The target is the exodeoxyribonuclease 7 small subunit from Hydrogenophilus.

Target sequence: MRDDTAARTPEAIDRLDFETALKQLEGIVAALESGHLPLEQALTQYETGVRLVHHARTLLQAAEERLVRIESLHRQTAAAENGATRPANESTDDSDDIPF

Starting minibinder: NRRRFRRARRRRRIRRRIVRRLLREMAQLLEPLLPIMERTGDPSPEEIAAMRRRIESIAARLAAA

Backbone model:
């Protein structure tokens, strides 16, 4: 964000976070919508836009995978907590399985 | 000159296609994000509303393109 040259090269695009990539995509679309770009510049901006989309999609996929792992951990923790606090099968159902 | 008009029409058509393509890709990128944000409750309700407006703006621009 301090350095706008960071978005011009393929290697620089790979370093962008999701919000920055999205903001740059919006800027590219706005420039193309203006109709002021010569055709060669419009195609160059489009190529950059395609790379930004690809990168943003990669980041989103990584975030989704992380979220799935966190949800799996919450299920494991909840299951272990229930098993530890409620040995209901060993205690009878009408006993104080969970005293409270 | 008819050749100039044909080139101008073709450039506008190409530009319009590029714009539509990128807008569609942005919509496809953002639409699955919204339910994730709502389920986690993070970010804030204001940020979720801003993202929803952004998605709606993209859809409106696609319809106009």
């Amino acid at each position: 964000m301090r350095d706008d040259t960071a978005a011009r090269t393929p290697e620089a695009i790979d370093r962008l976070d999701f919000e920055t990539a999205l903001k740059q995509l919006e800027g590219i679309v706005a420039a193309l919508e203006s109709g002021h770009l010569p055709l060669e510049q419009a195609l160059t901006q489009y190529e950059t836009g395609v790379r930004l989309v690809h990168h943003a999609r990669t980041l989103l996929q990584a975030a989704e995978e992380r979220l799935v792992r966190i949800e799996s951990l919450h299920r494991q923790t909840a299951a272990a907590e229930n098993g530890a606090t409620r040995p209901a099968n060993e205690s009878t159902d009408d006993s104080d399985d969970i005293p409270f | 000159n008819r050749r100039r008009f044909r080139r101008a029409r073709r450039r506008r058509r190409i530009r319009r296609r590029i714009v539509r393509r990128l807008l569609r890709e942005m919509a496809q990128l953002l639409e699955p994000l919204l339910p994730i944000m709502e389920r986690t409750g993070d970010p804030s309700p204001e940020e979720i509303a801003a993202m929803r407006r952004r998605i709606e703006s993209i859809a409106a621009r696609l319809a106009a393109a």

The structures here are models, and every effect on binding is a prediction drawn from them, not a measurement.

The first step, L33Q, is predicted to be very helpful. In the binder's first helix, leucine 33 lies against target F18 and L60, while glutamine keeps only F18. On the second helix, binder R61 takes over from R54 in a salt bridge to target E26. That exchange may contribute, but the contacts do not readily explain so large a gain. This design becomes the parent, on which further mutations are made.

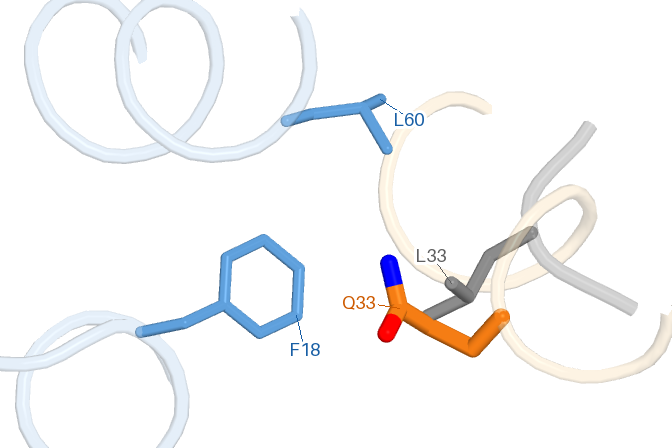
L33Q beside target F18 and L60, with the old side chain in gray, the new one in orange and target residues in blue. Only one of the repeated predictions is pictured each time, with dashes for its possible hydrogen bonds; only those that persist from model to model count as bonds in the text.

With Q33G, computed binding goes down sharply, and the model cannot place the binder reliably. Glycine has no side chain to rest on target F18, and its flexibility tends to weaken helices. Either effect could be responsible. The parent keeps Q33.

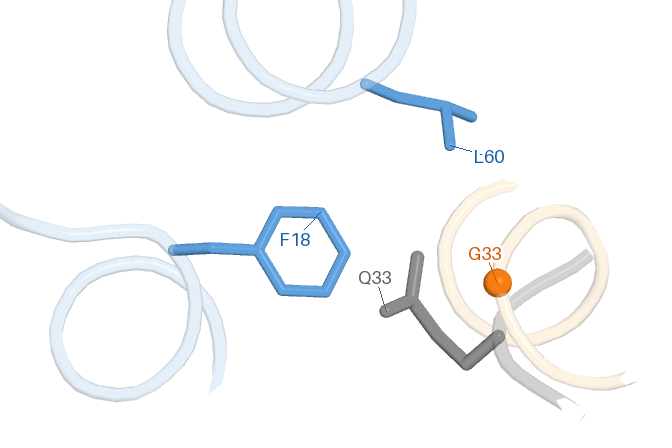
Q33G laid onto the parent's pose, near target F18 and L60.

I36Q is predicted to be very harmful, leaving no dependable model of the complex. The parent's isoleucine, one turn beyond Q33, only grazes target L60 and E64, so its contacts offer little explanation. I36 stays.

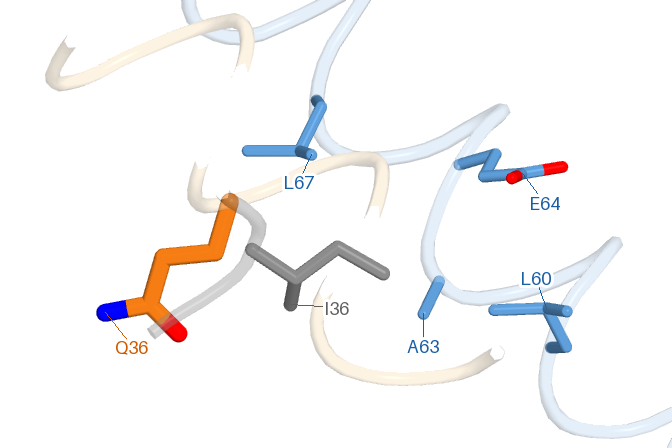
I36Q superimposed on the parent's pose, with target L60, A63, E64 and L67.

Computed binding goes down with E25L. Binder E25, in the first helix, lies against target V53 and forms a salt bridge with target R57. Leucine preserves the V53 contact, and binder Q33 now reaches target L60, but the charge pair is gone. Its loss is the likely cost, and the mutation is dropped.

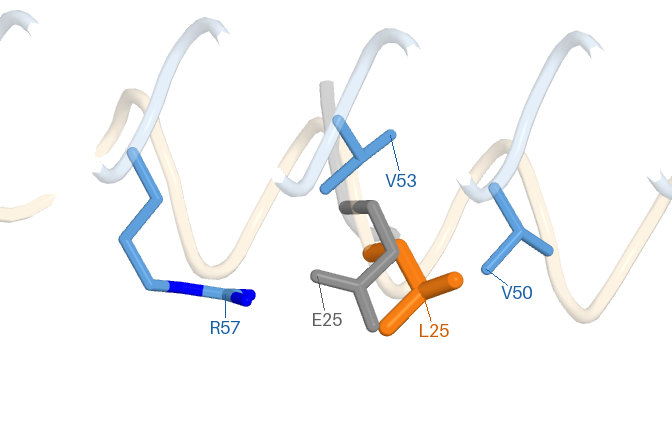
E25L with target V50, V53 and R57.

L22V is predicted to do great harm, and the binder's placement becomes uncertain. Binder L22 sits midway along the contacting face of the first helix, against target L25, V29, Y46 and G49. Valine is shorter and branches close to the backbone, so it probably cannot fill this hydrophobic site. The leucine is retained.

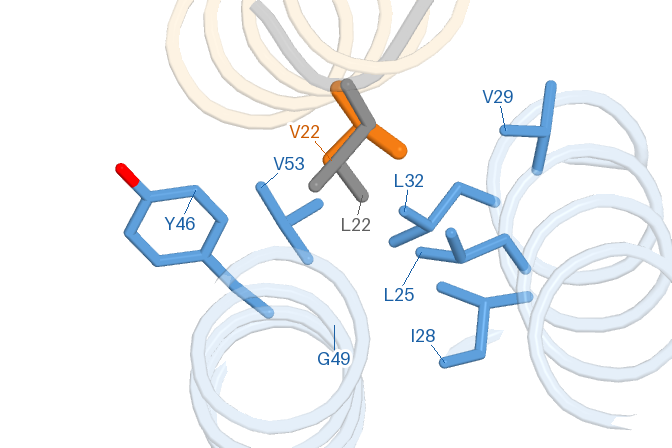
L22V among target L25, V29, Y46, G49 and their neighbors.

For the pair L22V/Q33H, computed binding again goes far down, with no trustworthy pose. Both the leucine's hydrophobic site and the glutamine's contact with target F18 are at stake. Since L22V is damaging alone, we learn only that histidine at 33 does not rescue it. Neither mutation is kept.

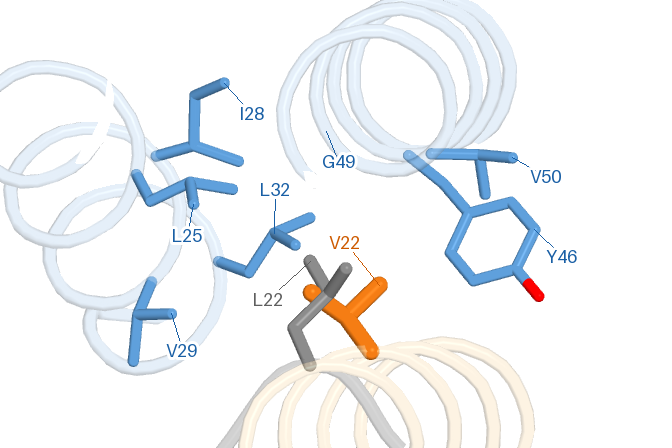
L22V from the L22V/Q33H pair, with target residues including L25, V29, Y46 and G49.

The next step, R39E/R61K, is predicted to be very harmful and gives no reliable complex. In the parent, binder R39 rests on target L67, and binder R61 forms salt bridges with target E26 and E33. Glutamate reverses the charge at 39, while lysine keeps the charge at 61 but changes its shape. This step cannot divide the blame, and the parent stands.

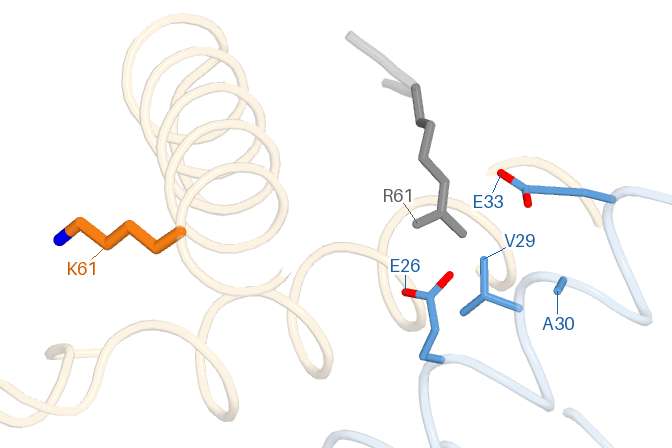
R61K from R39E/R61K, laid onto the parent's pose near target E26, V29, A30 and E33.

L30I is predicted to be harmless, though no better than the parent. Either side chain at this first-helix position touches target L22, and binder M26 adds a contact with target V29. The site seems to accept both hydrophobic shapes. L30 is carried forward.

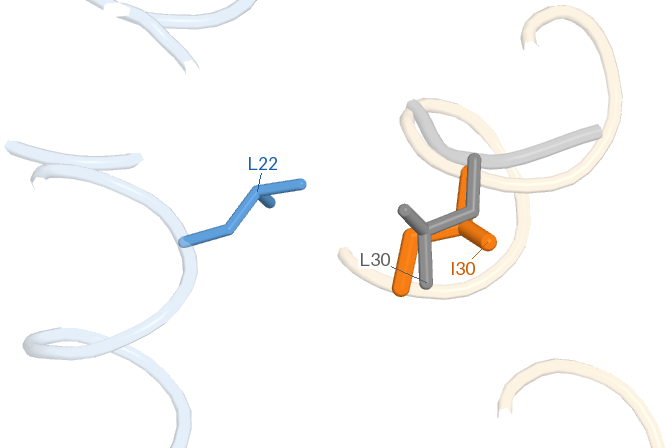
L30I next to target L22.

E25K sends computed binding steeply down, and no convincing pose emerges. A positive charge replaces the glutamate that paired with target R57. Together with E25L, this suggests an order at binder position 25: attraction is favored, a neutral side chain costs something, and repulsion costs more. E25 remains.

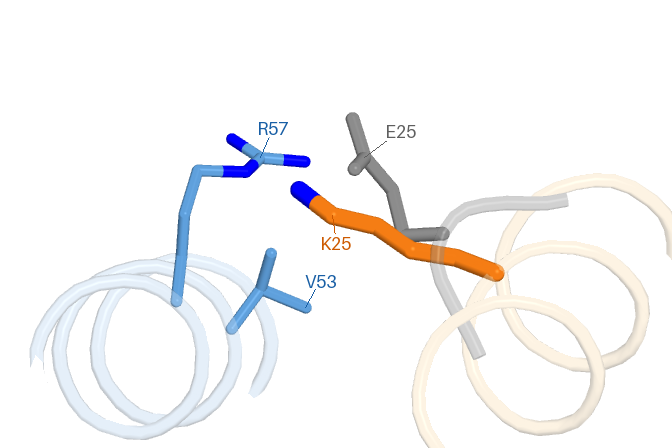
E25K placed on the parent's pose, facing target V53 and R57.

On its own, R61K is predicted to be very harmful. Lysine holds the salt bridge to target E33 but gives up the one to target E26, which passes to binder R54. Binder R15 also loses its contact with target L32. Arginine's broad, forked head group may span the two glutamates in a way that lysine's single amine cannot. This mutation could by itself account for the R39E/R61K result, so the effect of R39E stays unknown. The parent keeps R61.

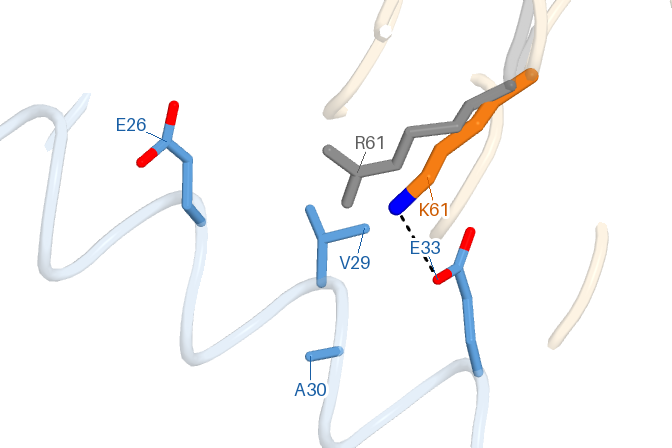
R61K with target E26, V29, A30 and E33.

Computed binding goes down a long way with I14A. Binder I14, early in the first helix, covers target L39, whereas alanine makes no lasting contact. Farther off, binder R15 leaves target L32, binder M26 leaves target E26, and R54 again replaces R61 as the partner of E26. The isoleucine may therefore help seat the whole binder, and it is retained.

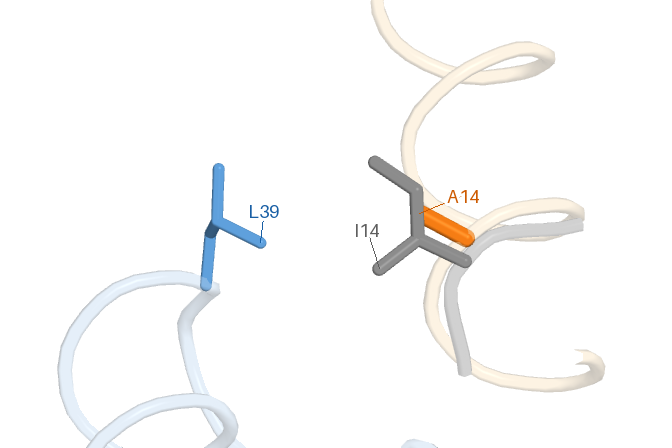
I14A beside target L39.

The pair I36K/T40Y is predicted to be harmless, with computed binding about level. Where isoleucine brushed target L60 and E64, lysine makes a salt bridge to E64 and touches target F100, as binder M37 now does too. Tyrosine at 40, like threonine, only skims target L67. Despite the I36Q result, position 36 apparently need not be hydrophobic, at least alongside Y40. The new contacts bring no net gain, so the parent is unchanged.

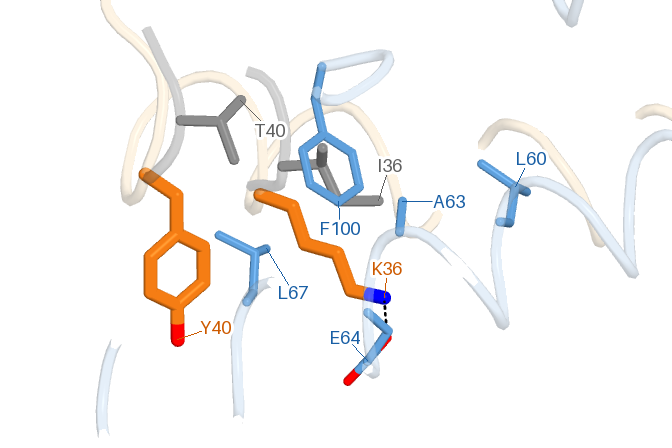
I36K/T40Y with target L60, A63, E64, L67 and F100.

V19I/P32H is predicted to be helpful. Isoleucine at binder position 19 meets the same target residues as valine, L32 and E33, with a little more bulk. Histidine at 32 keeps proline's contact with target L60 and adds packing and a hydrogen bond to target E64. Removing a proline may also steady the first helix. Elsewhere, binder R15 gains a hydrogen bond to the backbone of target L37, and binder L29 and Q33 reach target V53 and L60, respectively. Neither mutation is tested alone, so the credit belongs to the pair, and this design becomes the parent.

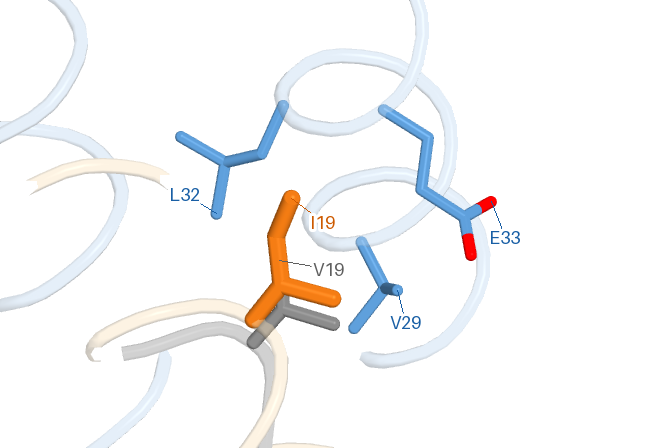
V19I from the V19I/P32H pair, with target V29, L32 and E33.

With I18M, computed binding holds about steady. Binder I18 rests on target Y46, and the longer, more flexible methionine also reaches target L32 and A42. However, binder R15 loses its hydrogen bond to the target L37 backbone. The changes may offset each other, and I18 stays.

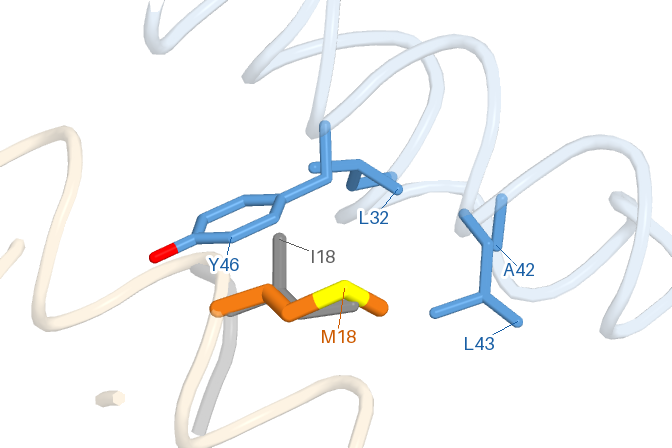
I18M among target L32, A42, L43 and Y46.

I18M/R21S is likewise predicted to be harmless. Methionine now extends from target Y46 to L32, A42 and L43. One turn along the binder helix, serine preserves arginine's contact with Y46 and adds a hydrogen bond to it. Position 21 seems not to need a long, charged side chain in this setting, but the extra contacts yield no clear benefit, and the pair is not adopted.

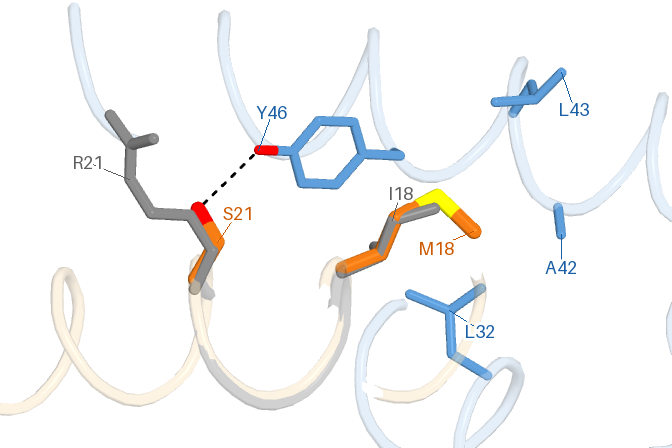
I18M/R21S with target L32, A42, L43 and Y46.

For R15M/I36P, computed binding goes down heavily, and the binder has no dependable placement. In the parent, binder R15 lies against target L32 and G35 and donates a hydrogen bond to the L37 backbone, which methionine's side chain cannot do. Binder I36 by now sits against target L60, A63, E64 and L67, and proline there could distort the helix. Either mutation might be responsible, and both are discarded.

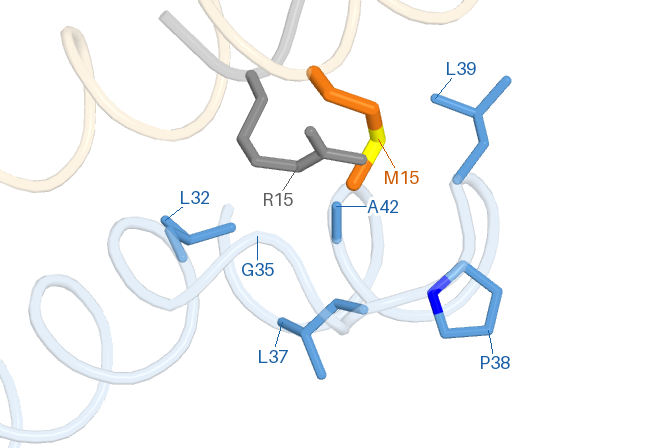
R15M from R15M/I36P, laid onto the parent's pose near target L32, G35, L37 and L39.

The best design overall carries V19I/P32H/L33Q. Its modeled interface is confident, and its predicted binding is far better than that of the starting minibinder.

Final sequence: NRRRFRRARRRRRIRRRIIRRLLREMAQLLEHQLPIMERTGDPSPEEIAAMRRRIESIAARLAAA

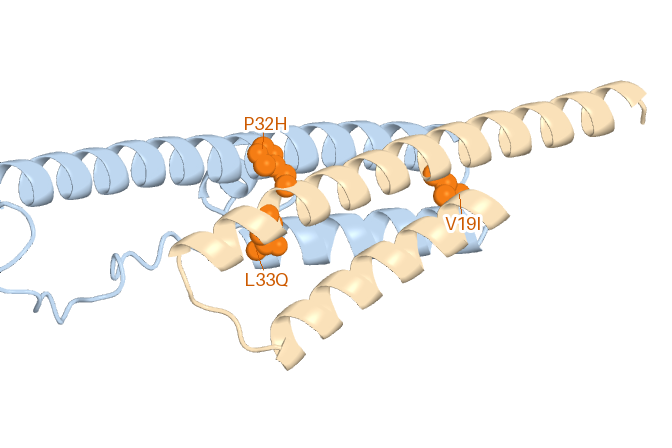
The final complex, with the target in pale blue, the binder in pale orange and the side chains that differ from the start as orange spheres.

For this target, the predictions favor a long binder helix with well-fitted hydrophobic side chains: I14 on target L39, and L22 against target V29, Y46 and G49. They also favor specific charge partners, with binder E25 facing target R57 and binder R61 spanning target E26 and E33. Glutamine is the preferred residue tried at binder position 33, beside target F18 and L60, and I19 with H32 is favored as a pair. There is latitude for isoleucine at 30, methionine at 18 and, alongside that methionine, serine at 21.

The predictions argue against shortening the side chains at binder positions 14 and 22, removing or reversing the charge at 25, and using glycine at 33, glutamine at 36 or lysine at 61. The pairing of methionine at 15 with proline at 36 is also disfavored. Extra contacts alone do not reliably raise computed binding.